The target is an antibiotic biosynthesis monooxygenase family protein from Nocardia.

Target sequence: MSGVCAGAPWGYSSDASTDVASTGDSTIDFFELCPESTFESQLEATDGPFTLLDIVVVPEGGVDTAVAAWRETTQFMRQRTGLLRADLYRGTRGSTVLINLAVWESAAALLEAVQDPGFAEVTSGYPAGCRCTRQAMAPVAVAGICVS

Starting minibinder sequence: LSEAERRELEEALEKAGRKARKHPSLITYYVYKLGDEVSKHIDSPELERLYYELLRAAKRVQAAVARGESPDEEMREFERAFRRFARELRRLLS

The predicted pose of the binder on its target:
Amino acid sequence: MSGVCAGAPWGYSSDASTDVASTGDSTIDFFELCPESTFESQLEATDGPFTLLDIVVVPEGGVDTAVAAWRETTQFMRQRTGLLRADLYRGTRGSTVLINLAVWESAAALLEAVQDPGFAEVTSGYPAGCRCTRQAMAPVAVAGICVS
Amino acid sequence: LSEAERRELEEALEKAGRKARKHPSLITYYVYKLGDEVSKHIDSPELERLYYELLRAAKRVQAAVARGESPDEEMREFERAFRRFARELRRLLS
């Protein structure tokens, strides 16, 4: 092997996990929160650093397992070029929602990381039935309130 | 291949070419998506060889963009590789 990919014959898995409609071998069911502004189209419009938002709805009883899977996934992603920061939030008072906020240096860097065969491996640790929606976010400076 | 599958592959080919020209910073992603779609339906050593030439050219475009350089020469090489891949794919679809 040339050391790039050991997966499918053509170097790419059958499931492009950034597509909301893709449900192949993924443990996580992705959906579009804004159907008229798909995650892919947001990445295409992104120039330079951006914040990836993942909202993950976890099956009841699965949140601790999902947090553990997030740890393993994030350790993998930290070894990829271009991950600048990652923070995890969980809903309080029995909420089954997790939020990942990750700053990436570029959309290309994120896409390279998620196309690596190891990404599918580490995300397999999420409990079955997780649903996830993604946004490519830009910080907003609001005069007198916050800086971007 | 069914008629629907042939249309699907031709659409994937044309979409990848359009997207690569419009968003060269993401060019390798579009080539990966194209390869994933084609490899589901076609097992051809010659097409696979041309795919890896295409992917190599795409990676050179992306690297130039990442360095903040004009990717014009790399894009011309990509277009040549894309035409060779497209010609062979269409031959197999006919």
């Amino acid at each position: 092997m040339s050391g790039v990919c050991a997966g499918a014959p053509w170097g790419y898995s059958s499931d492009a996990s950034t597509d909301v409609a893709s449900t192949g071998d993924s443990t996580i069911d992705f959906f579009e929160l804004c159907p008229e502004s798909t995650f892919e189209s947001q990445l295409e419009a992104t120039d330079g650093p951006f914040t990836l938002l993942d909202i993950v709805v976890v099956p009841e009883g699965g949140v601790d397992t999902a947090v553990a899977a997030w740890r393993e996934t994030t350790q993998f992603m930290r070894q990829r070029t271009g991950l600048l920061r990652a923070d995890l939030y969980r809903g309080t008072r029995g909420s089954t929602v997790l939020i990942n906020l990750a700053v990436w240096e570029s959309a290309a860097a994120l896409l390279e990381a998620v196309q690596d065969p190891g990404f599918a491996e580490v995300t397999s640790g999420y409990p079955a039935g997780c649903r996830c929606t993604r946004q490519a976010m830009a910080p907003v400076a609001v005069a007198g309130i916050c800086v971007s | 291949l069914s008629e629907a599958e042939r249309r699907e592959l031709e659409e994937a080919l044309e979409k990848a070419g359009r997207k690569a020209r419009k968003h060269p910073s993401l060019i390798t992603y579009y080539v990966y998506k194209l390869g994933d779609e084609v490899s589901k339906h076609i097992d051809s050593p010659e097409l696979e060889r041309l795919y890896y030439e295409l992917l190599r050219a795409a990676k050179r475009v992306q690297a130039a963009v990442a360095r903040g350089e004009s990717p014009d020469e790399e894009m011309r090489e990509f277009e040549r590789a894309f035409r060779r891949f497209a010609r062979e794919l269409r031959r197999l679809l006919s």

Every structure and binding effect here is a computed estimate, presumably reasonable but never measured.

## Round 1: position 26

Problem: Would Leu26 to Thr be predicted to strengthen the binder's grip on the target?

Solution: No, the predicted grip is much weaker, so the starting design remains the reference. Leu26, in a binder loop, rests against target Glu44, Ala107, Ala108 and Leu111. With threonine, the binder cannot be placed reliably. A shorter, more polar side chain probably suits this largely hydrophobic patch poorly.

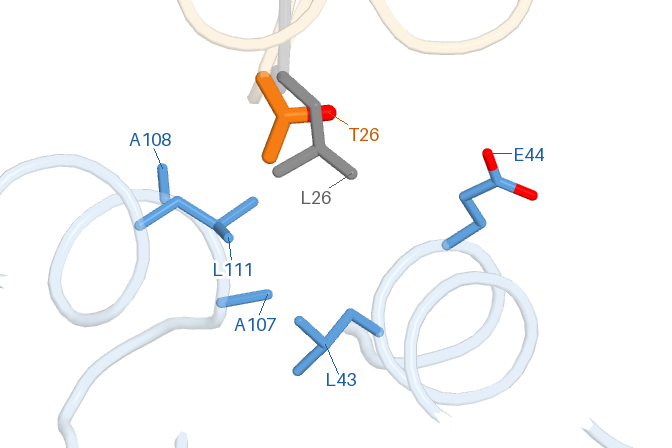
Leu26 to Thr, overlaid on the earlier pose near target Leu43, Glu44, Ala107, Ala108 and Leu111, with the old side chain gray, the new orange and the target blue. The close-ups each come from a single predicted structure, whose polar contacts are dashed; the text goes by what most predictions agree on, which may be fewer bonds.

## Round 2: positions 25 and 36

Problem: Would one expect Ser25 to His with Asp36 to Gly to bind less well than the reference?

Solution: No, better binding is expected, and this variant becomes the reference. Loop residue Ser25 only grazes target Ala108, whereas histidine lies against target Glu44 and hydrogen-bonds to the backbone of Glu44 and Thr46. In binder helix 2, Asp36 brushes target Ser13 and Ser14, and glycine brushes Gly11. Binder Leu26, Tyr32 and Gln62 also gain contacts. The histidine's bonds are a plausible cause, but neither mutation is tested alone.

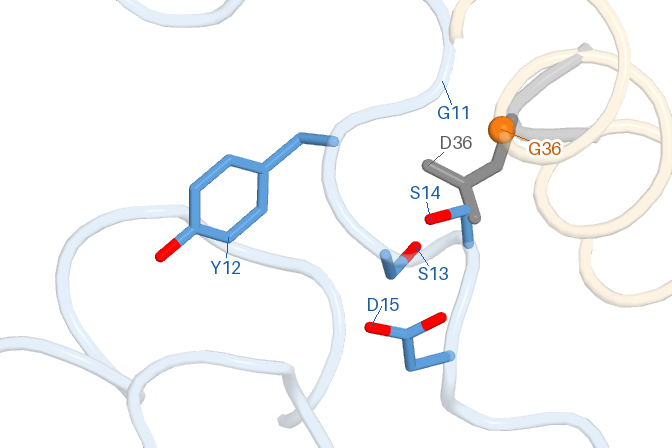
Asp36 to Gly beside target Gly11 through Asp15.

## Round 3: positions 23 and 28

Problem: Does His23 to Arg with Thr28 to Tyr give the target a stronger predicted partner?

Solution: No, a much weaker one. In the loop, arginine keeps histidine's contact with target Glu44 and adds a bond to its backbone. In helix 2, tyrosine leans on target Glu112 but loses threonine's hydrogen bond to it. The binder shifts, and its Tyr32 also stops bonding to Glu112. Those losses may outweigh the gain, though either mutation could be responsible.

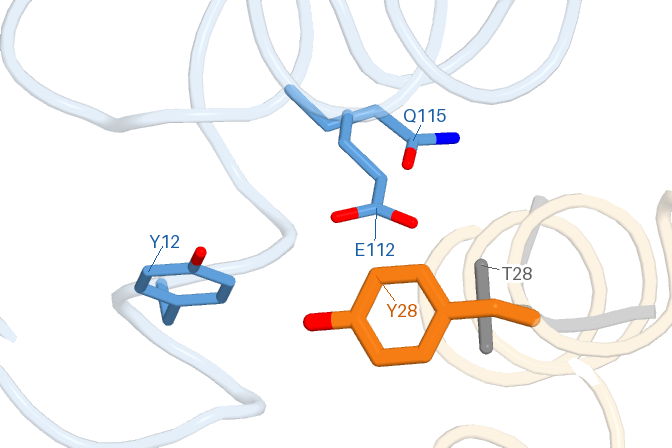
Thr28 to Tyr with target Tyr12, Glu112 and Gln115.

## Round 4: position 48

Problem: Is the Glu48 to Asp variant predicted to bind better or worse than the reference?

Solution: About the same, so the reference stays. Glu48, in helix 3, lies against target Trp10. The shorter aspartate makes no lasting contact, the binder moves, and its Ser39 no longer rests on Trp10 either. These contacts seem dispensable, perhaps because other binder residues still surround the ring.

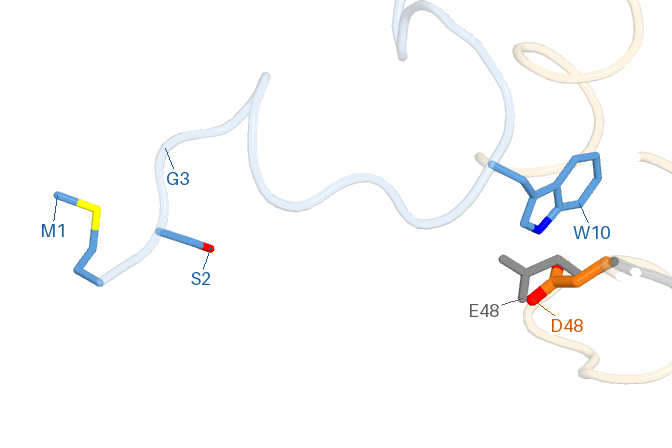
Glu48 to Asp near target Met1, Ser2, Gly3 and Trp10.

## Round 5: position 26

Problem: Is modelled binding worse or better with Leu26 to Asn?

Solution: Much worse. Leucine now touches target Leu43 as well as Glu44, Ala107, Ala108 and Leu111, while the asparagine variant has no dependable placement. Asparagine is close to leucine in size but polar, which suggests that this patch needs hydrophobic character as well as bulk.

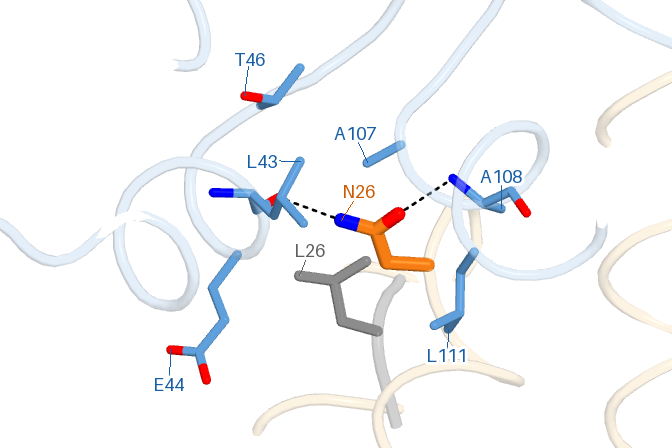
Leu26 to Asn among target Leu43, Glu44, Thr46, Ala107, Ala108 and Leu111.

## Round 6: position 45

Problem: Before Pro45 to Glu goes on the order sheet, is it expected to hurt binding?

Solution: No, it looks essentially neutral and is not kept. Neither proline nor glutamate at this helix 3 position holds a contact with the target. Binder Ser39 picks up a contact with target Pro9, without evident benefit.

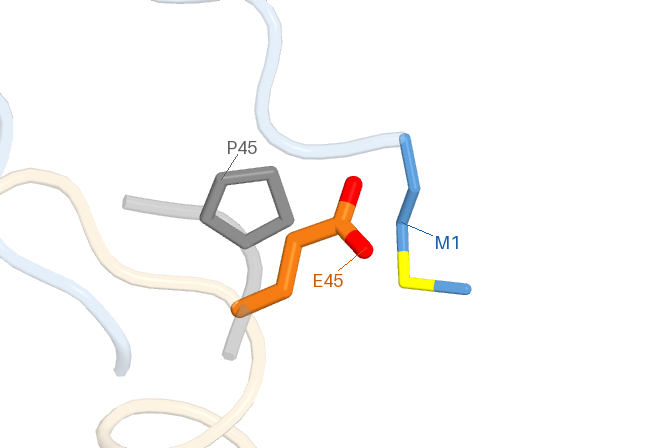
Pro45 to Glu, shown with target Met1.

## Round 7: position 45

Problem: Would Pro45 to Ser tighten the predicted grip?

Solution: No, predicted binding stays roughly where it is, and the reference stands. Like proline, the small polar serine finds no lasting partner on the target, so there is apparently little to gain or lose.

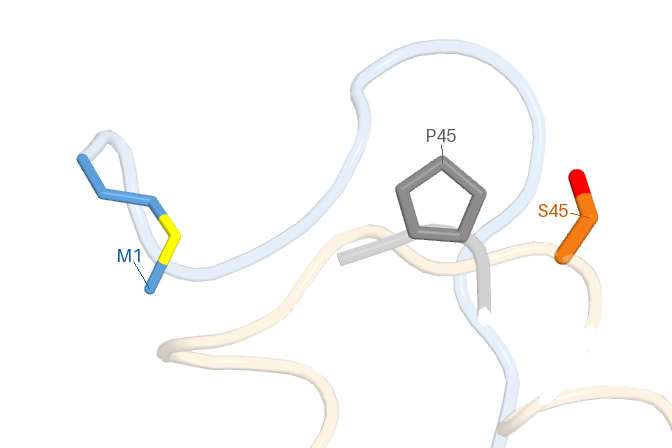
Pro45 to Ser, shown with target Met1.

## Round 8: position 26

Problem: Would one expect the Leu26 to Lys variant to bind less well than the reference?

Solution: Yes, far weaker binding is expected. Lysine gives up leucine's hydrophobic seat for a salt bridge with target Asp47 and a hydrogen bond to the Glu44 backbone. The binder shifts, and although its His25 and Tyr29 make new bonds, His23 and His25 lose their hold on target Glu44. The new polar contacts apparently cannot replace leucine's fit.

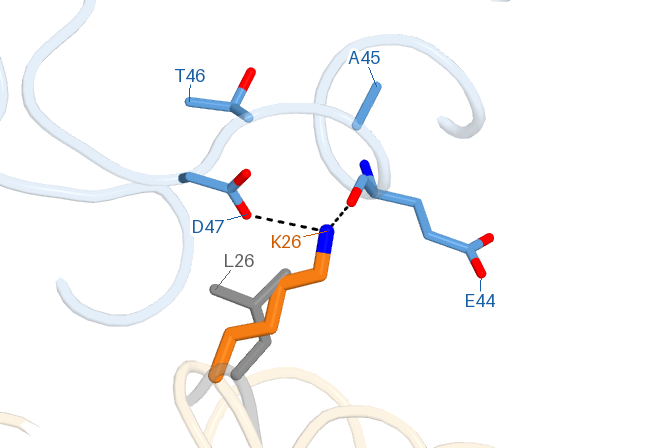
Leu26 to Lys near target Glu44 through Asp47, with the old binder overlaid on the new pose.

## Round 9: position 30

Problem: Does Tyr30 to Ile give the target a stronger partner in the predictions?

Solution: No, a far weaker one. Tyr30, in helix 2, both lies against target Glu44 and hydrogen-bonds to it. Isoleucine, shorter and without a hydroxyl, does neither. Binder His23 gains a bond to the Glu44 backbone, but Thr28 and Tyr32 lose theirs to target Glu112. Tyrosine's reach and hydroxyl probably help seat the whole helix.

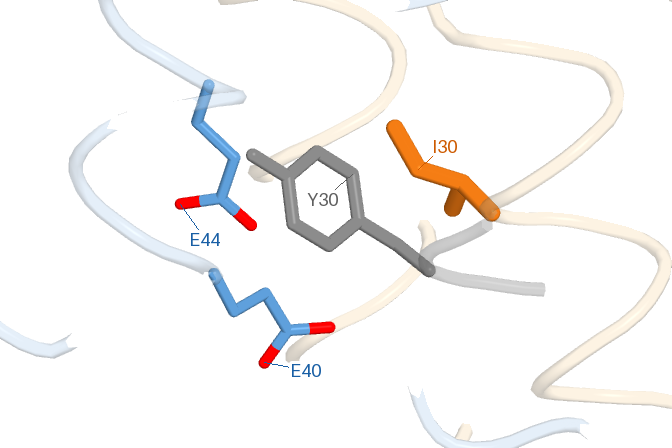
Tyr30 to Ile beside target Glu40 and Glu44.

## Round 10: position 62

Problem: Should the Gln62 to Arg variant, by prediction, bind better or worse than the reference?

Solution: Worse. Gln62, in helix 3, touches target Ala108 and hydrogen-bonds to Glu112. Arginine forms a salt bridge with Glu112 but leaves Ala108, while binder Lys33 gains a contact with target Thr18. The compact glutamine may simply fit better, despite arginine's complementary charge.

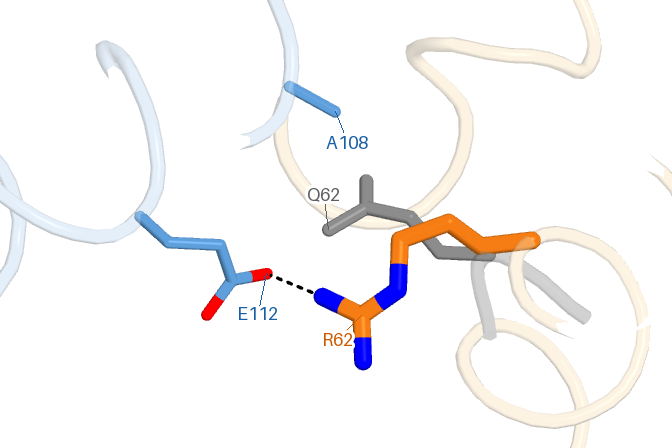
Gln62 to Arg beside target Ala108 and Glu112.

## Round 11: position 45

Problem: Is computed binding worse or better with Pro45 to Arg?

Solution: Neither, so proline stays. Even the long arginine makes no persistent contact with the target. Acidic, small polar and basic replacements all fare alike, as one would expect outside the interface.

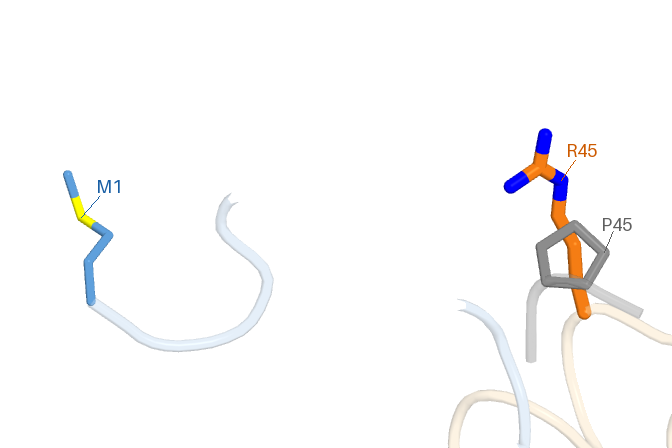
Pro45 to Arg, shown with target Met1.

## Round 12: positions 26 and 48

Problem: Before Leu26 to Lys with Glu48 to Phe is ordered, is the pair predicted to hurt binding?

Solution: Yes, predicted binding suffers badly. In the reference, Leu26 sits on the target patch around Leu111, and Glu48 meets target Trp10. The variant's position is too uncertain to assign contacts. Lys26 alone is already very damaging, so this says little about Phe48 except that it offers no rescue.

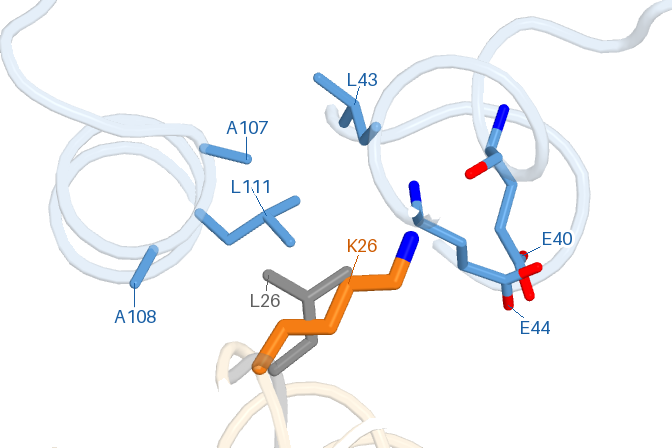
Leu26 to Lys, overlaid on the earlier pose near target Glu40, Leu43, Glu44, Ala107, Ala108 and Leu111.

## Round 13: position 37

Problem: Would Glu37 to His strengthen the modelled grip?

Solution: Yes, it strengthens predicted binding, and this variant becomes the reference. Glu37, in helix 2, only skims target Ser14, and histidine has no lasting contact, so the contacts do not explain the gain. Removing a negative charge facing an acidic target might help.

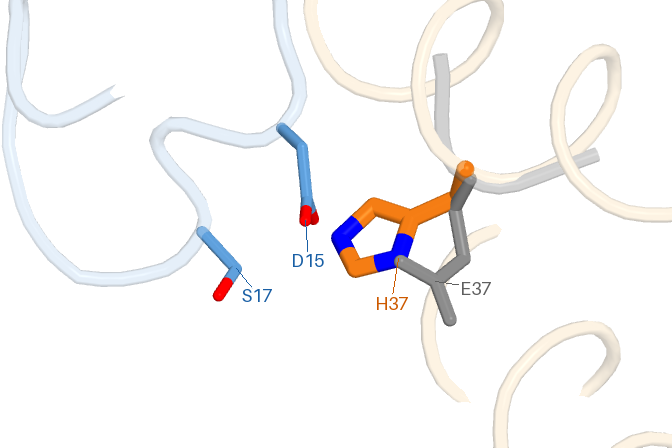
Glu37 to His near target Asp15 and Ser17.

## Round 14: positions 39 and 51

Problem: Would one expect Ser39 to Thr with Tyr51 to Met to bind less well than the reference?

Solution: Yes, weaker binding is expected. Position 39 in helix 2 and position 51 in helix 3 both still touch target Trp10, but threonine lacks serine's hydrogen bond to its backbone, and methionine offers no aromatic ring. Binder Val38 also leaves Trp10, and Thr28 and Tyr32 lose their bonds to target Glu112. The cost cannot be assigned to either mutation.

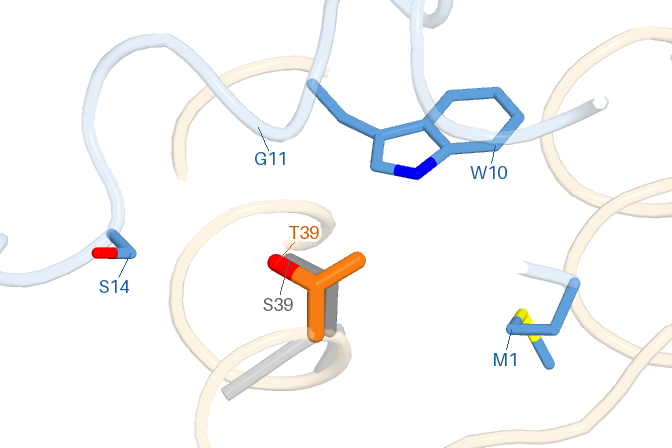
Ser39 to Thr with target Met1, Trp10, Gly11 and Ser14.

## Round 15: position 23

Problem: Does His23 to Phe give the target a stronger predicted partner?

Solution: Yes, a stronger one, which becomes the reference. Both rings lie against target Glu44 from the binder loop, and the only other change is that binder Tyr29 leaves target Val20. The contacts give no clear reason, though the larger, less polar ring may cover the glutamate's carbon chain better.

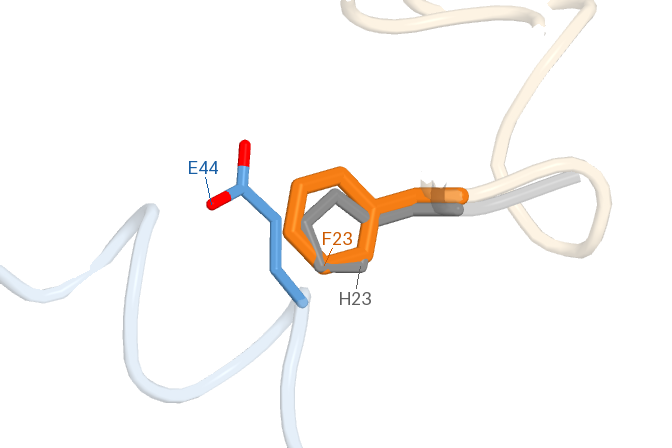
His23 to Phe beside target Glu44.

## Round 16: positions 19 and 52

Problem: Is Lys19 to Glu with Tyr52 to Phe predicted to bind better or worse than the reference?

Solution: Far worse. Lys19, in helix 1, forms salt bridges with target Glu40 and Glu44, whereas glutamate brings a like charge close to Glu44. In helix 3, phenylalanine still rests on target Trp10 but loses tyrosine's hydrogen bond to its backbone. The binder shifts, its Tyr29 leaving target Gln115 and its Tyr32 leaving Gly7 and Ala8. Both mutations could contribute.

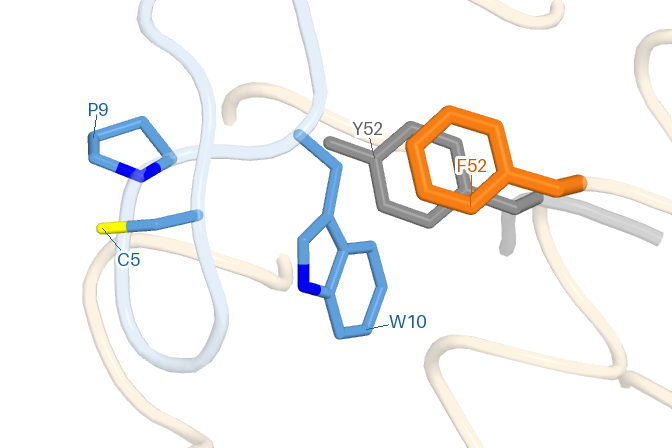
Tyr52 to Phe near target Cys5, Pro9 and Trp10.

## Round 17: position 19

Problem: Is predicted binding worse or better with Lys19 to Asp?

Solution: Much worse. Both salt bridges vanish, aspartate sits near the like-charged target Glu44, and binder Tyr29 and Tyr32 lose the same contacts as in round 16. Charge reversal is the likely cause, and it could account for that round too, leaving the effect of Phe52 unknown.

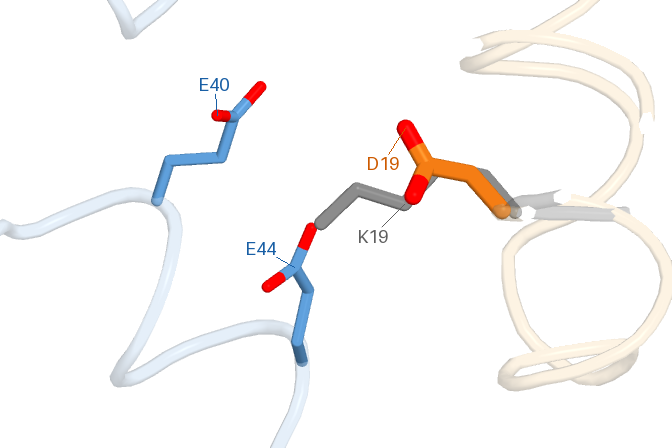
Lys19 to Asp beside target Glu40 and Glu44.

## What the predictions favor

The best design comes from round 15 and carries His23 to Phe, Ser25 to His, Asp36 to Gly and Glu37 to His. It is predicted to bind far better than the starting design, with a confidently modelled interface.

Final sequence: LSEAERRELEEALEKAGRKARKFPHLITYYVYKLGGHVSKHIDSPELERLYYELLRAAKRVQAAVARGESPDEEMREFERAFRRFARELRRLLS

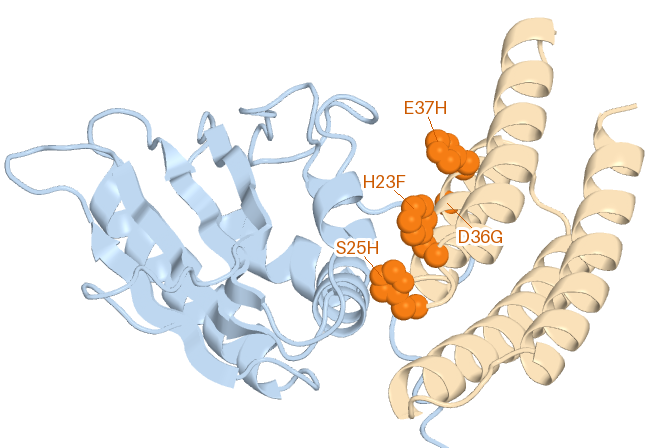
The final complex, with the target pale blue, the binder pale orange and side chains that differ from the start as orange spheres.

The predictions favor a hydrophobic leucine at binder position 26, against target Leu43, Ala107, Ala108 and Leu111. Around target Glu40 and Glu44, they favor a positive charge at 19, phenylalanine at 23 and a hydrogen-bonding tyrosine at 30, supported by binder His25, Tyr29 and Lys33. Near target Glu112, binder Thr28 and Tyr32 supply hydrogen bonds that several weaker variants lose, and glutamine is preferred to arginine at 62.

Target Trp10 is enclosed by binder Val38, Ser39, Leu47, Glu48, Tyr51, Tyr52 and Phe85, a mix of hydrophobic surfaces and hydroxyls that bond to the nearby target backbone. Position 48 tolerates aspartate, position 45 accepts every replacement tried, and histidine is favored over glutamate at 37.

The predictions argue against polar or charged residues at 26, acids at 19, isoleucine at 30, and trading a close fit for a new salt bridge.